# Mutating a minibinder against a Lachnoanaerobaculum DUF6378 domain-containing protein

Target sequence: MTRIEILDLANECVCGDRNLQYGEPEDNFNTIAEFWSTFLGIRIAAPQVAAMMILLKTARIKASAGRDKDSWVDVAGYSACGGELMFGGEEQGGKNDGR

Starting binder sequence: SLTEEEKKERVERSLIFLDGFEEEAKRLFAEGNKADATYYGLVGIYLGDIIINAAEKDGVSPEDLERIRERVERLDRLVDEIN

The site on the target is largely helical and hydrophobic. W36, F39, L40, M52, L55, L56 and A59 offer nonpolar surface, alongside a loop from G41 to I44 and the polar residues Q48, R60 and K62.

The 83-residue binder starts with two helices at the interface. On helix 1, R10 and R13 hydrogen-bond to the target's backbone, while I16, F17 and F21 meet its aromatic side chains. Helix 2 contributes V43, Y46, L47, I51 and A54. Every mutation is made in the binder, on the running best.

None of these binders has been made or tested; structures and outcomes alike are predictions.

## A55L

Does A55L make this a weaker binder in the prediction? Not weaker; it is predicted to be stronger, in fact.

On binder helix 2, A55 has no lasting contact with the target, whereas leucine reaches I42 in the target's loop. The longer side chain probably helps by covering hydrophobic surface that a methyl group cannot reach. A55L is carried forward.

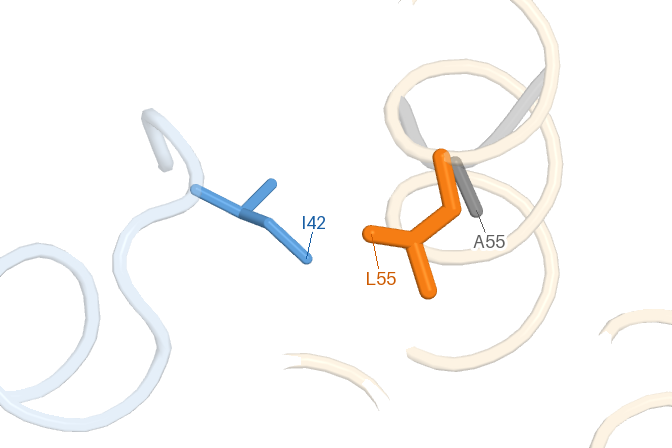
A55L is shown beside target I42, with the old side chain in gray, the new one in orange and the target residue in blue. Only one of the repeated predictions is pictured each time, with dashes for its possible hydrogen bonds; some don't hold up in repeat predictions, and the text doesn't count them.

## Y39G+V43I

Is Y39G+V43I expected to bind the target more tightly than the running best? Yes, the predicted binding is far tighter.

Both positions lie on binder helix 2. Y39 rests against target L56, while glycine only grazes target L56 and A59. Position 43 meets target M52 as either valine or isoleucine. Losing the bulky ring may let the helix settle closer, and isoleucine may fill its space better, but neither mutation can be credited alone. Both join A55L in the running best.

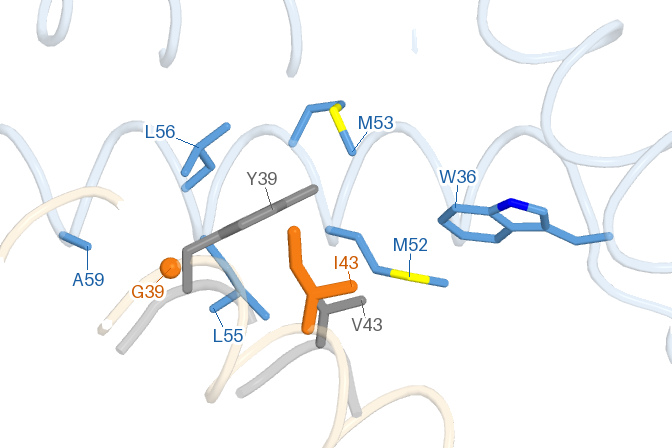
Y39G+V43I is shown with target W36, M52, M53, L55, L56 and A59.

## E63A

Is the E63A mutant a stronger binder than the running best, as modelled? No, the two are predicted to be equivalent.

Position 63, on binder helix 3, does not engage the target as glutamate or alanine, which likely explains why removing its charge matters little. The mutation is not kept.

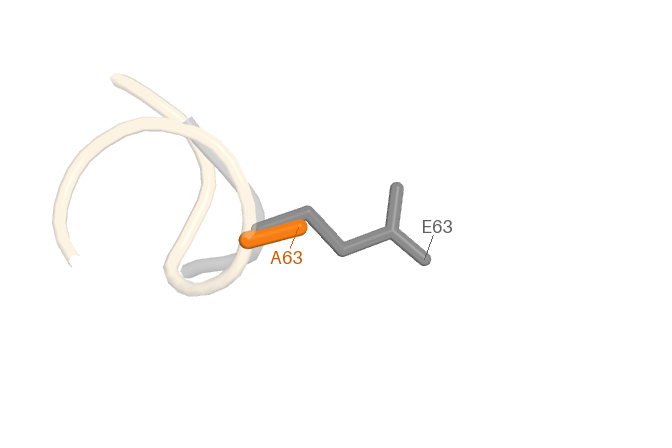
E63A is shown with no target residue close enough to draw.

## G20M+K57E

Would G20M+K57E be expected to weaken binding? No, predicted binding is about level with the running best.

Binder positions 20, on helix 1, and 57, on helix 2, form no persistent target contact before or after. The added bulk and the reversed charge seem to fall outside the interface, and neither is retained.

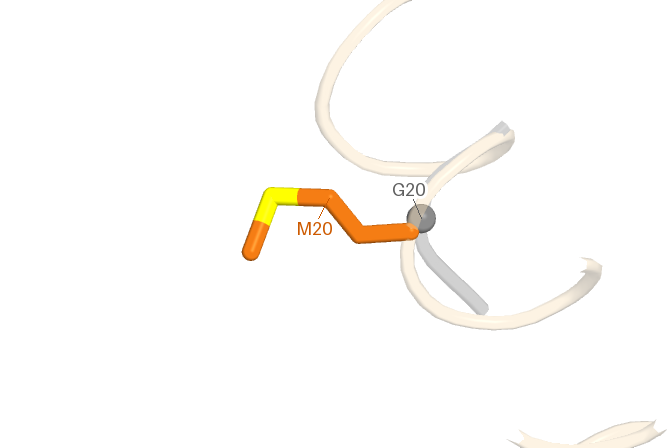
G20M appears without target residues, as none lies near enough.

## L47Q

Does the L47Q mutant bind more tightly than the running best in the model? No; its computed binding is weaker.

L47, on binder helix 2, sits against target W36 and M52. Glutamine touches the same residues but brings a polar amide, which probably gives up water without finding good hydrogen-bond partners. Leucine stays.

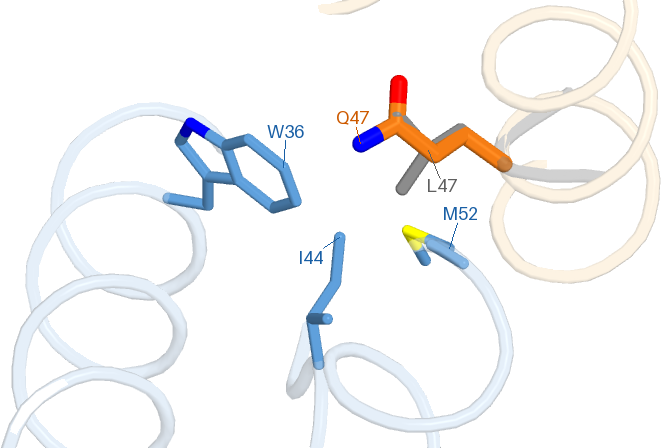
L47Q is shown with target W36, I44 and M52.

## E23A+D58A

Is E23A+D58A predicted to be a stronger binder than the running best? No, it comes out equivalent.

Neither E23 on binder helix 1 nor D58 on helix 2 holds a contact with the target, and the alanines add none. These charges appear to matter little to the interface. The running best is unchanged.

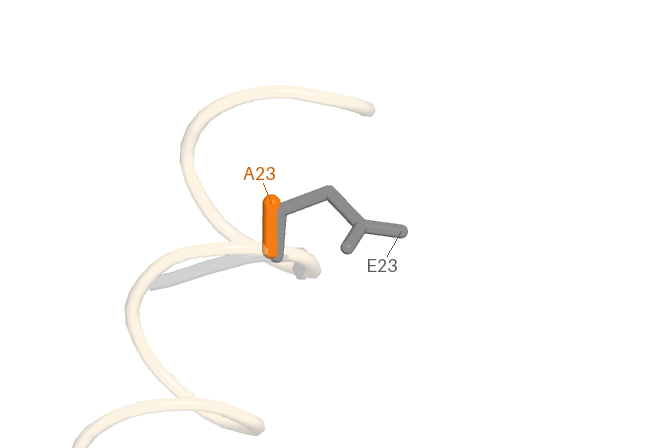
E23A is shown with no target residue in drawing range.

## K57E

Does K57E alone make for a weaker binder in the prediction? Not weaker, just equivalent to the running best as computed.

Lysine and glutamate both lack a regular target partner at this helix 2 position. The result agrees with G20M+K57E, and the binder keeps K57.

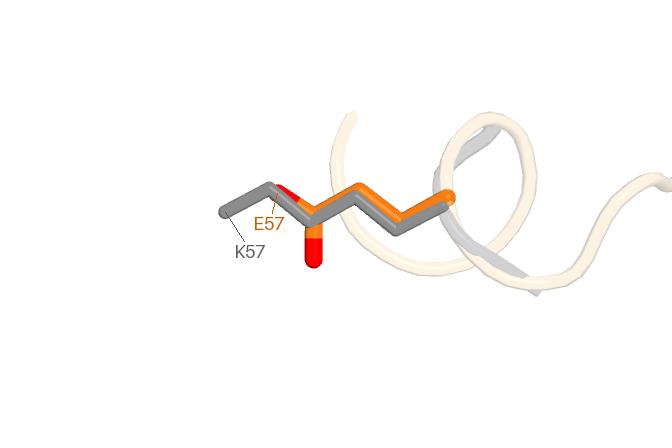
K57E is pictured with no target residue near enough to include.

## Y46A+L47F

Is Y46A+L47F modelled to hold the target more tightly than the running best? No; predicted binding is far weaker.

On binder helix 2, Y46 covers target M52 and L55, but alanine retains only M52. Phenylalanine at 47 keeps target W36 and M52 and adds I44. Elsewhere, binder Y40 gains target L56 and binder I43 gains target L55, while binder F21 loses target W36.

Removing the tyrosine ring may leave a gap, and the rigid phenylalanine may displace its neighbours, though their effects cannot be separated here. The pair is dropped.

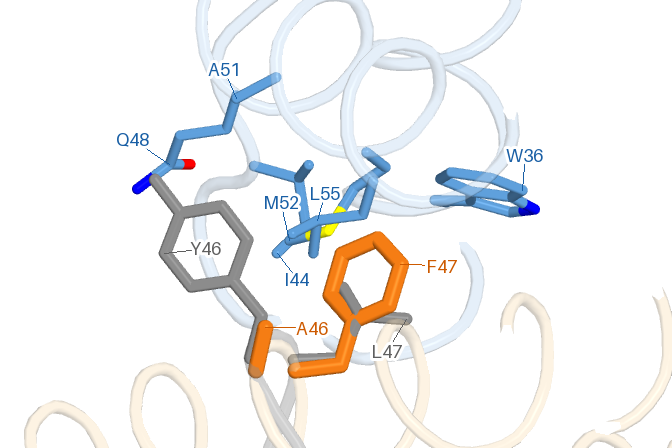
Y46A+L47F is shown with target W36, I44, Q48, A51, M52 and L55.

## E23A

Is E23A alone expected to give a stronger binder than the running best? No, an equivalent one is predicted.

As in E23A+D58A, this helix 1 position makes no sustained contact with the target, with or without its carboxylate. The binder retains E23.

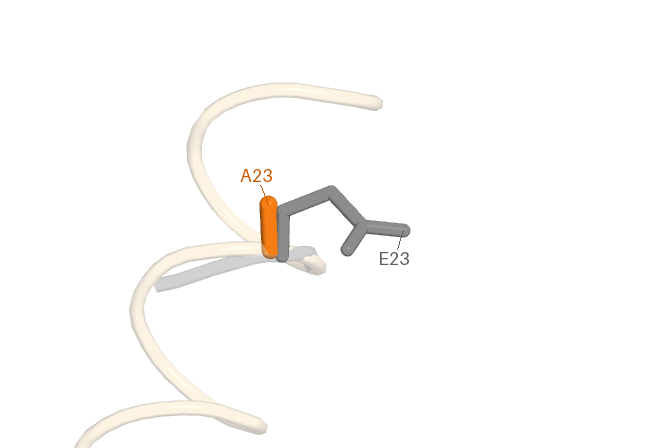
E23A is shown with no target residue close enough to appear.

## F21Y+Y46R

Does F21Y+Y46R weaken the modelled binding? Yes, this mutant is predicted to be weaker than the running best.

F21 on binder helix 1 leans on target W36, which tyrosine only brushes. On helix 2, arginine at 46 keeps target M52 but loses target L55, and binder I50 parts from target Q48. Both mutations bring more polar groups to hydrophobic surface, so either could be responsible. Neither is kept.

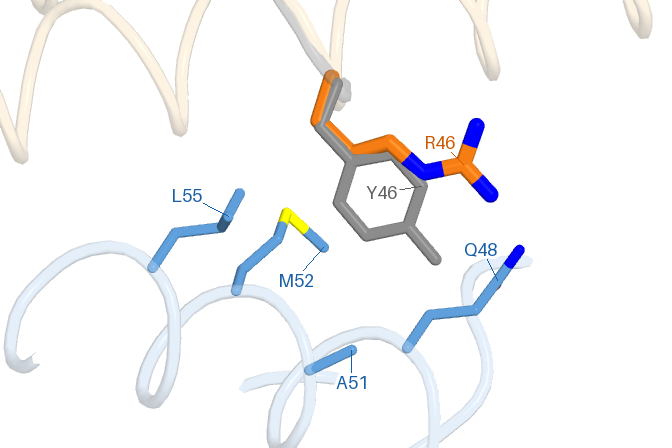
Y46R is shown with target Q48, A51, M52 and L55.

## G20M

Is G20M alone computed to bind more tightly than the running best? No, predicted binding is essentially unchanged.

Methionine generally favors a helix more than glycine does, but at this helix 1 position neither finds a stable contact with the target. The binder keeps G20.

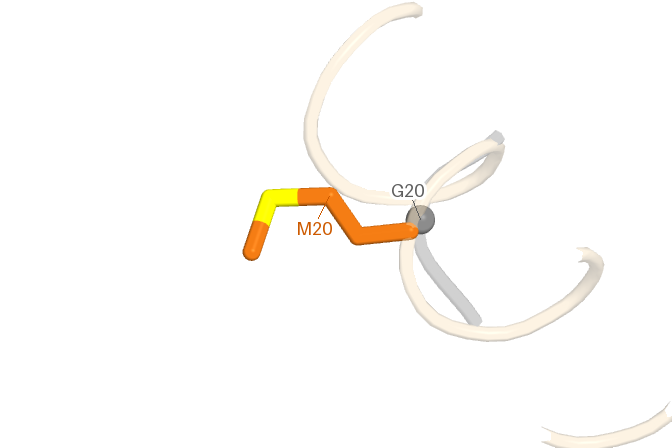
G20M is pictured with no target residue within drawing distance.

## A35Y+I51M

Is A35Y+I51M a stronger binder than the running best, by prediction? No, it is computed to be weaker.

On binder helix 2, A35 touches target R60, and tyrosine extends this to A63 and S64. Methionine at 51 meets target L40 and I42, just as isoleucine does. Binder N83, at the chain's end, trades its hydrogen bond to target K62 for simple packing.

That lost bond, crowding by tyrosine or methionine's flexibility could each contribute; the contacts do not settle which. The running best stands.

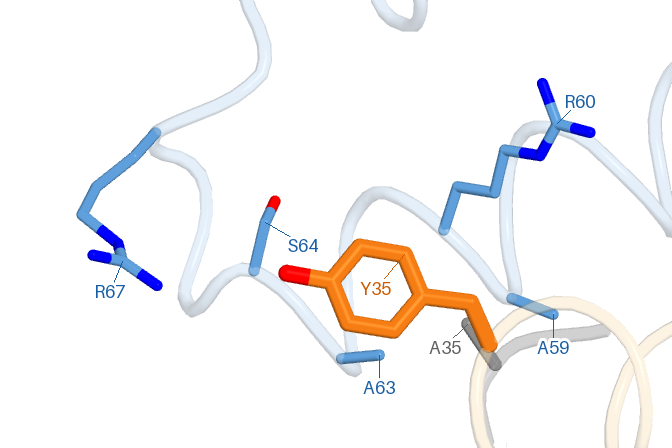
A35Y is shown with target A59, R60, A63, S64 and R67.

## T38Y

Would T38Y be predicted to make a weaker binder? Not weaker, just comparable to the running best in the model.

T38 on binder helix 2 lies against target A59. Tyrosine also reaches target K62, and binder Y40 picks up target L56. The added contacts may be too exposed to contribute much, and T38 stays.

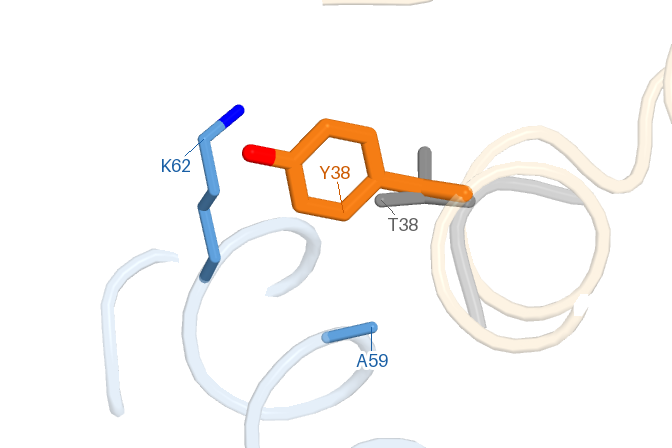
T38Y is shown with target A59 and K62.

## F17L

Is the F17L mutant expected to bind more tightly than the running best? No, computed binding hardly changes.

F17 on binder helix 1 spans target W36, F39 and L40. Leucine gives up F39, while binder L42 gains target L55 and binder L47 gains target I44. A smaller hydrophobic residue seems sufficient, perhaps helped by those adjustments. F17L is not adopted.

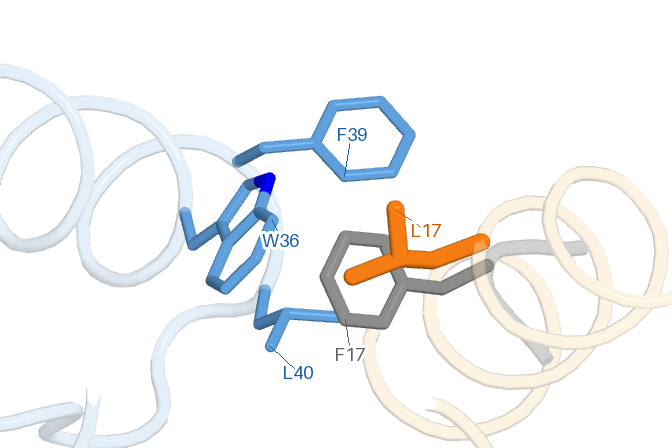
F17L is shown with target W36, F39 and L40.

## G39W

Is G39W modelled as a stronger binder than the running best? No, it is predicted to be far weaker.

Glycine on binder helix 2 only skims target L56 and A59. Tryptophan contacts target M53, L55 and L56 and hydrogen-bonds to the backbone of M52. Binder L47 and I50 also gain target I44.

Despite these additions, the large ring probably keeps the helix from seating well. That reading fits the earlier gain when tyrosine gives way to glycine alongside V43I. G39 remains.

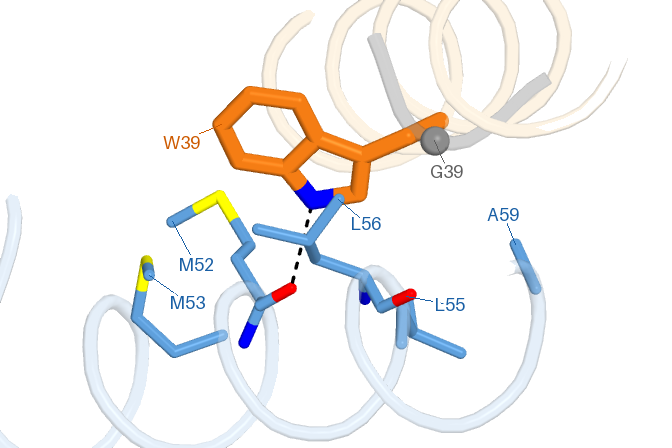
G39W is shown with target M52, M53, L55, L56 and A59.

## I50T

Does I50T lower the predicted affinity? No, it is modelled as equivalent to the running best.

I50 on binder helix 2 rests on target Q48, whereas threonine makes only glancing contact with target I44 and Q48. This partly polar neighbourhood apparently tolerates a smaller, hydroxyl-bearing side chain. The mutation is not carried forward.

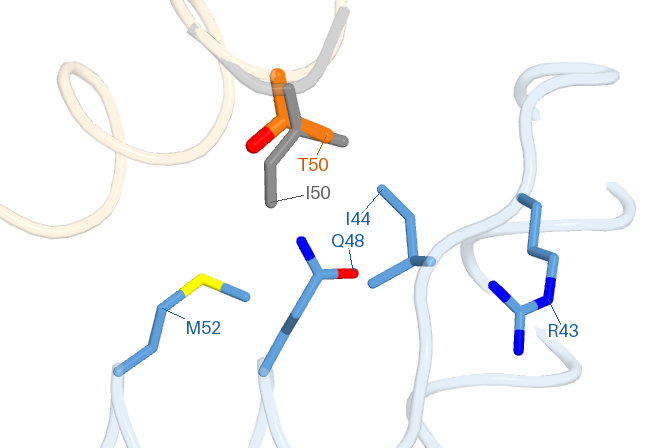
I50T is shown with target R43, I44, Q48 and M52.

## R13K

Does R13K bind more tightly than the running best in the prediction? No, modelled binding is much the same.

R13 on binder helix 1 lies along target F39 and hydrogen-bonds to its backbone. Lysine preserves the packing and the charge without that bond, suggesting the bond is dispensable. R13 stays.

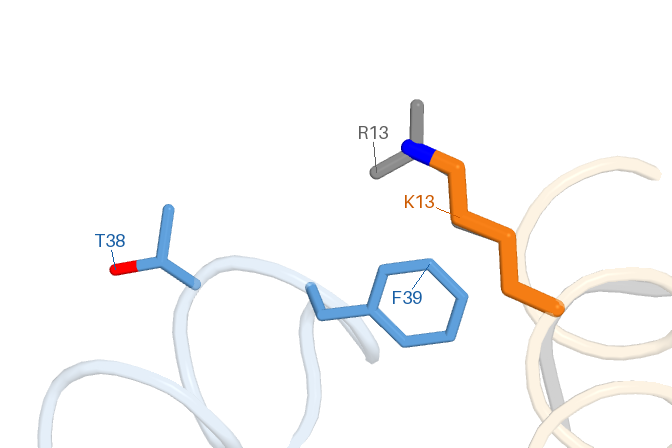
R13K is shown with target T38 and F39.

## The overall best

The best design is A55L+Y39G+V43I, predicted to bind far more strongly than the start, with a confidently modelled interface.

Its sequence: SLTEEEKKERVERSLIFLDGFEEEAKRLFAEGNKADATGYGLIGIYLGDIIINALEKDGVSPEDLERIRERVERLDRLVDEIN

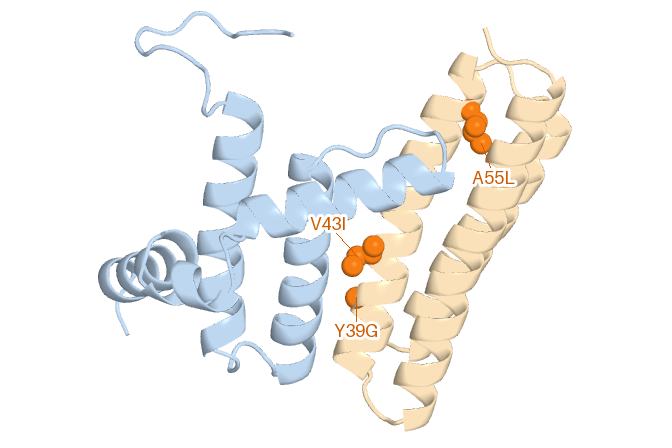
The final complex shows the target in pale blue and the binder in pale orange, with side chains that differ from the start as orange spheres.

## What this target wants from a binder

The predictions favor a hydrophobic face on binder helix 2. There, I43, Y46 and L47 gather around target M52, while I51, A54 and L55 cover target I42. Leucine is preferred to alanine at binder position 55 and to glutamine at 47. A very small residue is favored at 39, and tyrosine seems worth keeping at 46, although both of its replacements come with a second mutation.

On helix 1, binder I16, F17 and F21 supply nonpolar contact around target W36 and F39, and R10 and R13 bond to the target's backbone. Elsewhere, binder D36 forms a salt bridge with target R60 and binder N83 hydrogen-bonds to target K62, though neither is probed directly. Leucine at binder position 17, lysine at 13, tyrosine at 38 and threonine at 50 are each tolerated, and the mutations at 20, 23, 57, 58 and 63 change little.

The predictions disfavor bulk at binder position 39 and a polar amide at 47, as well as the pairs Y46A+L47F, F21Y+Y46R and A35Y+I51M. They favor side chains whose size and polarity suit the surface opposite, and touching more of the target does not by itself improve predicted binding.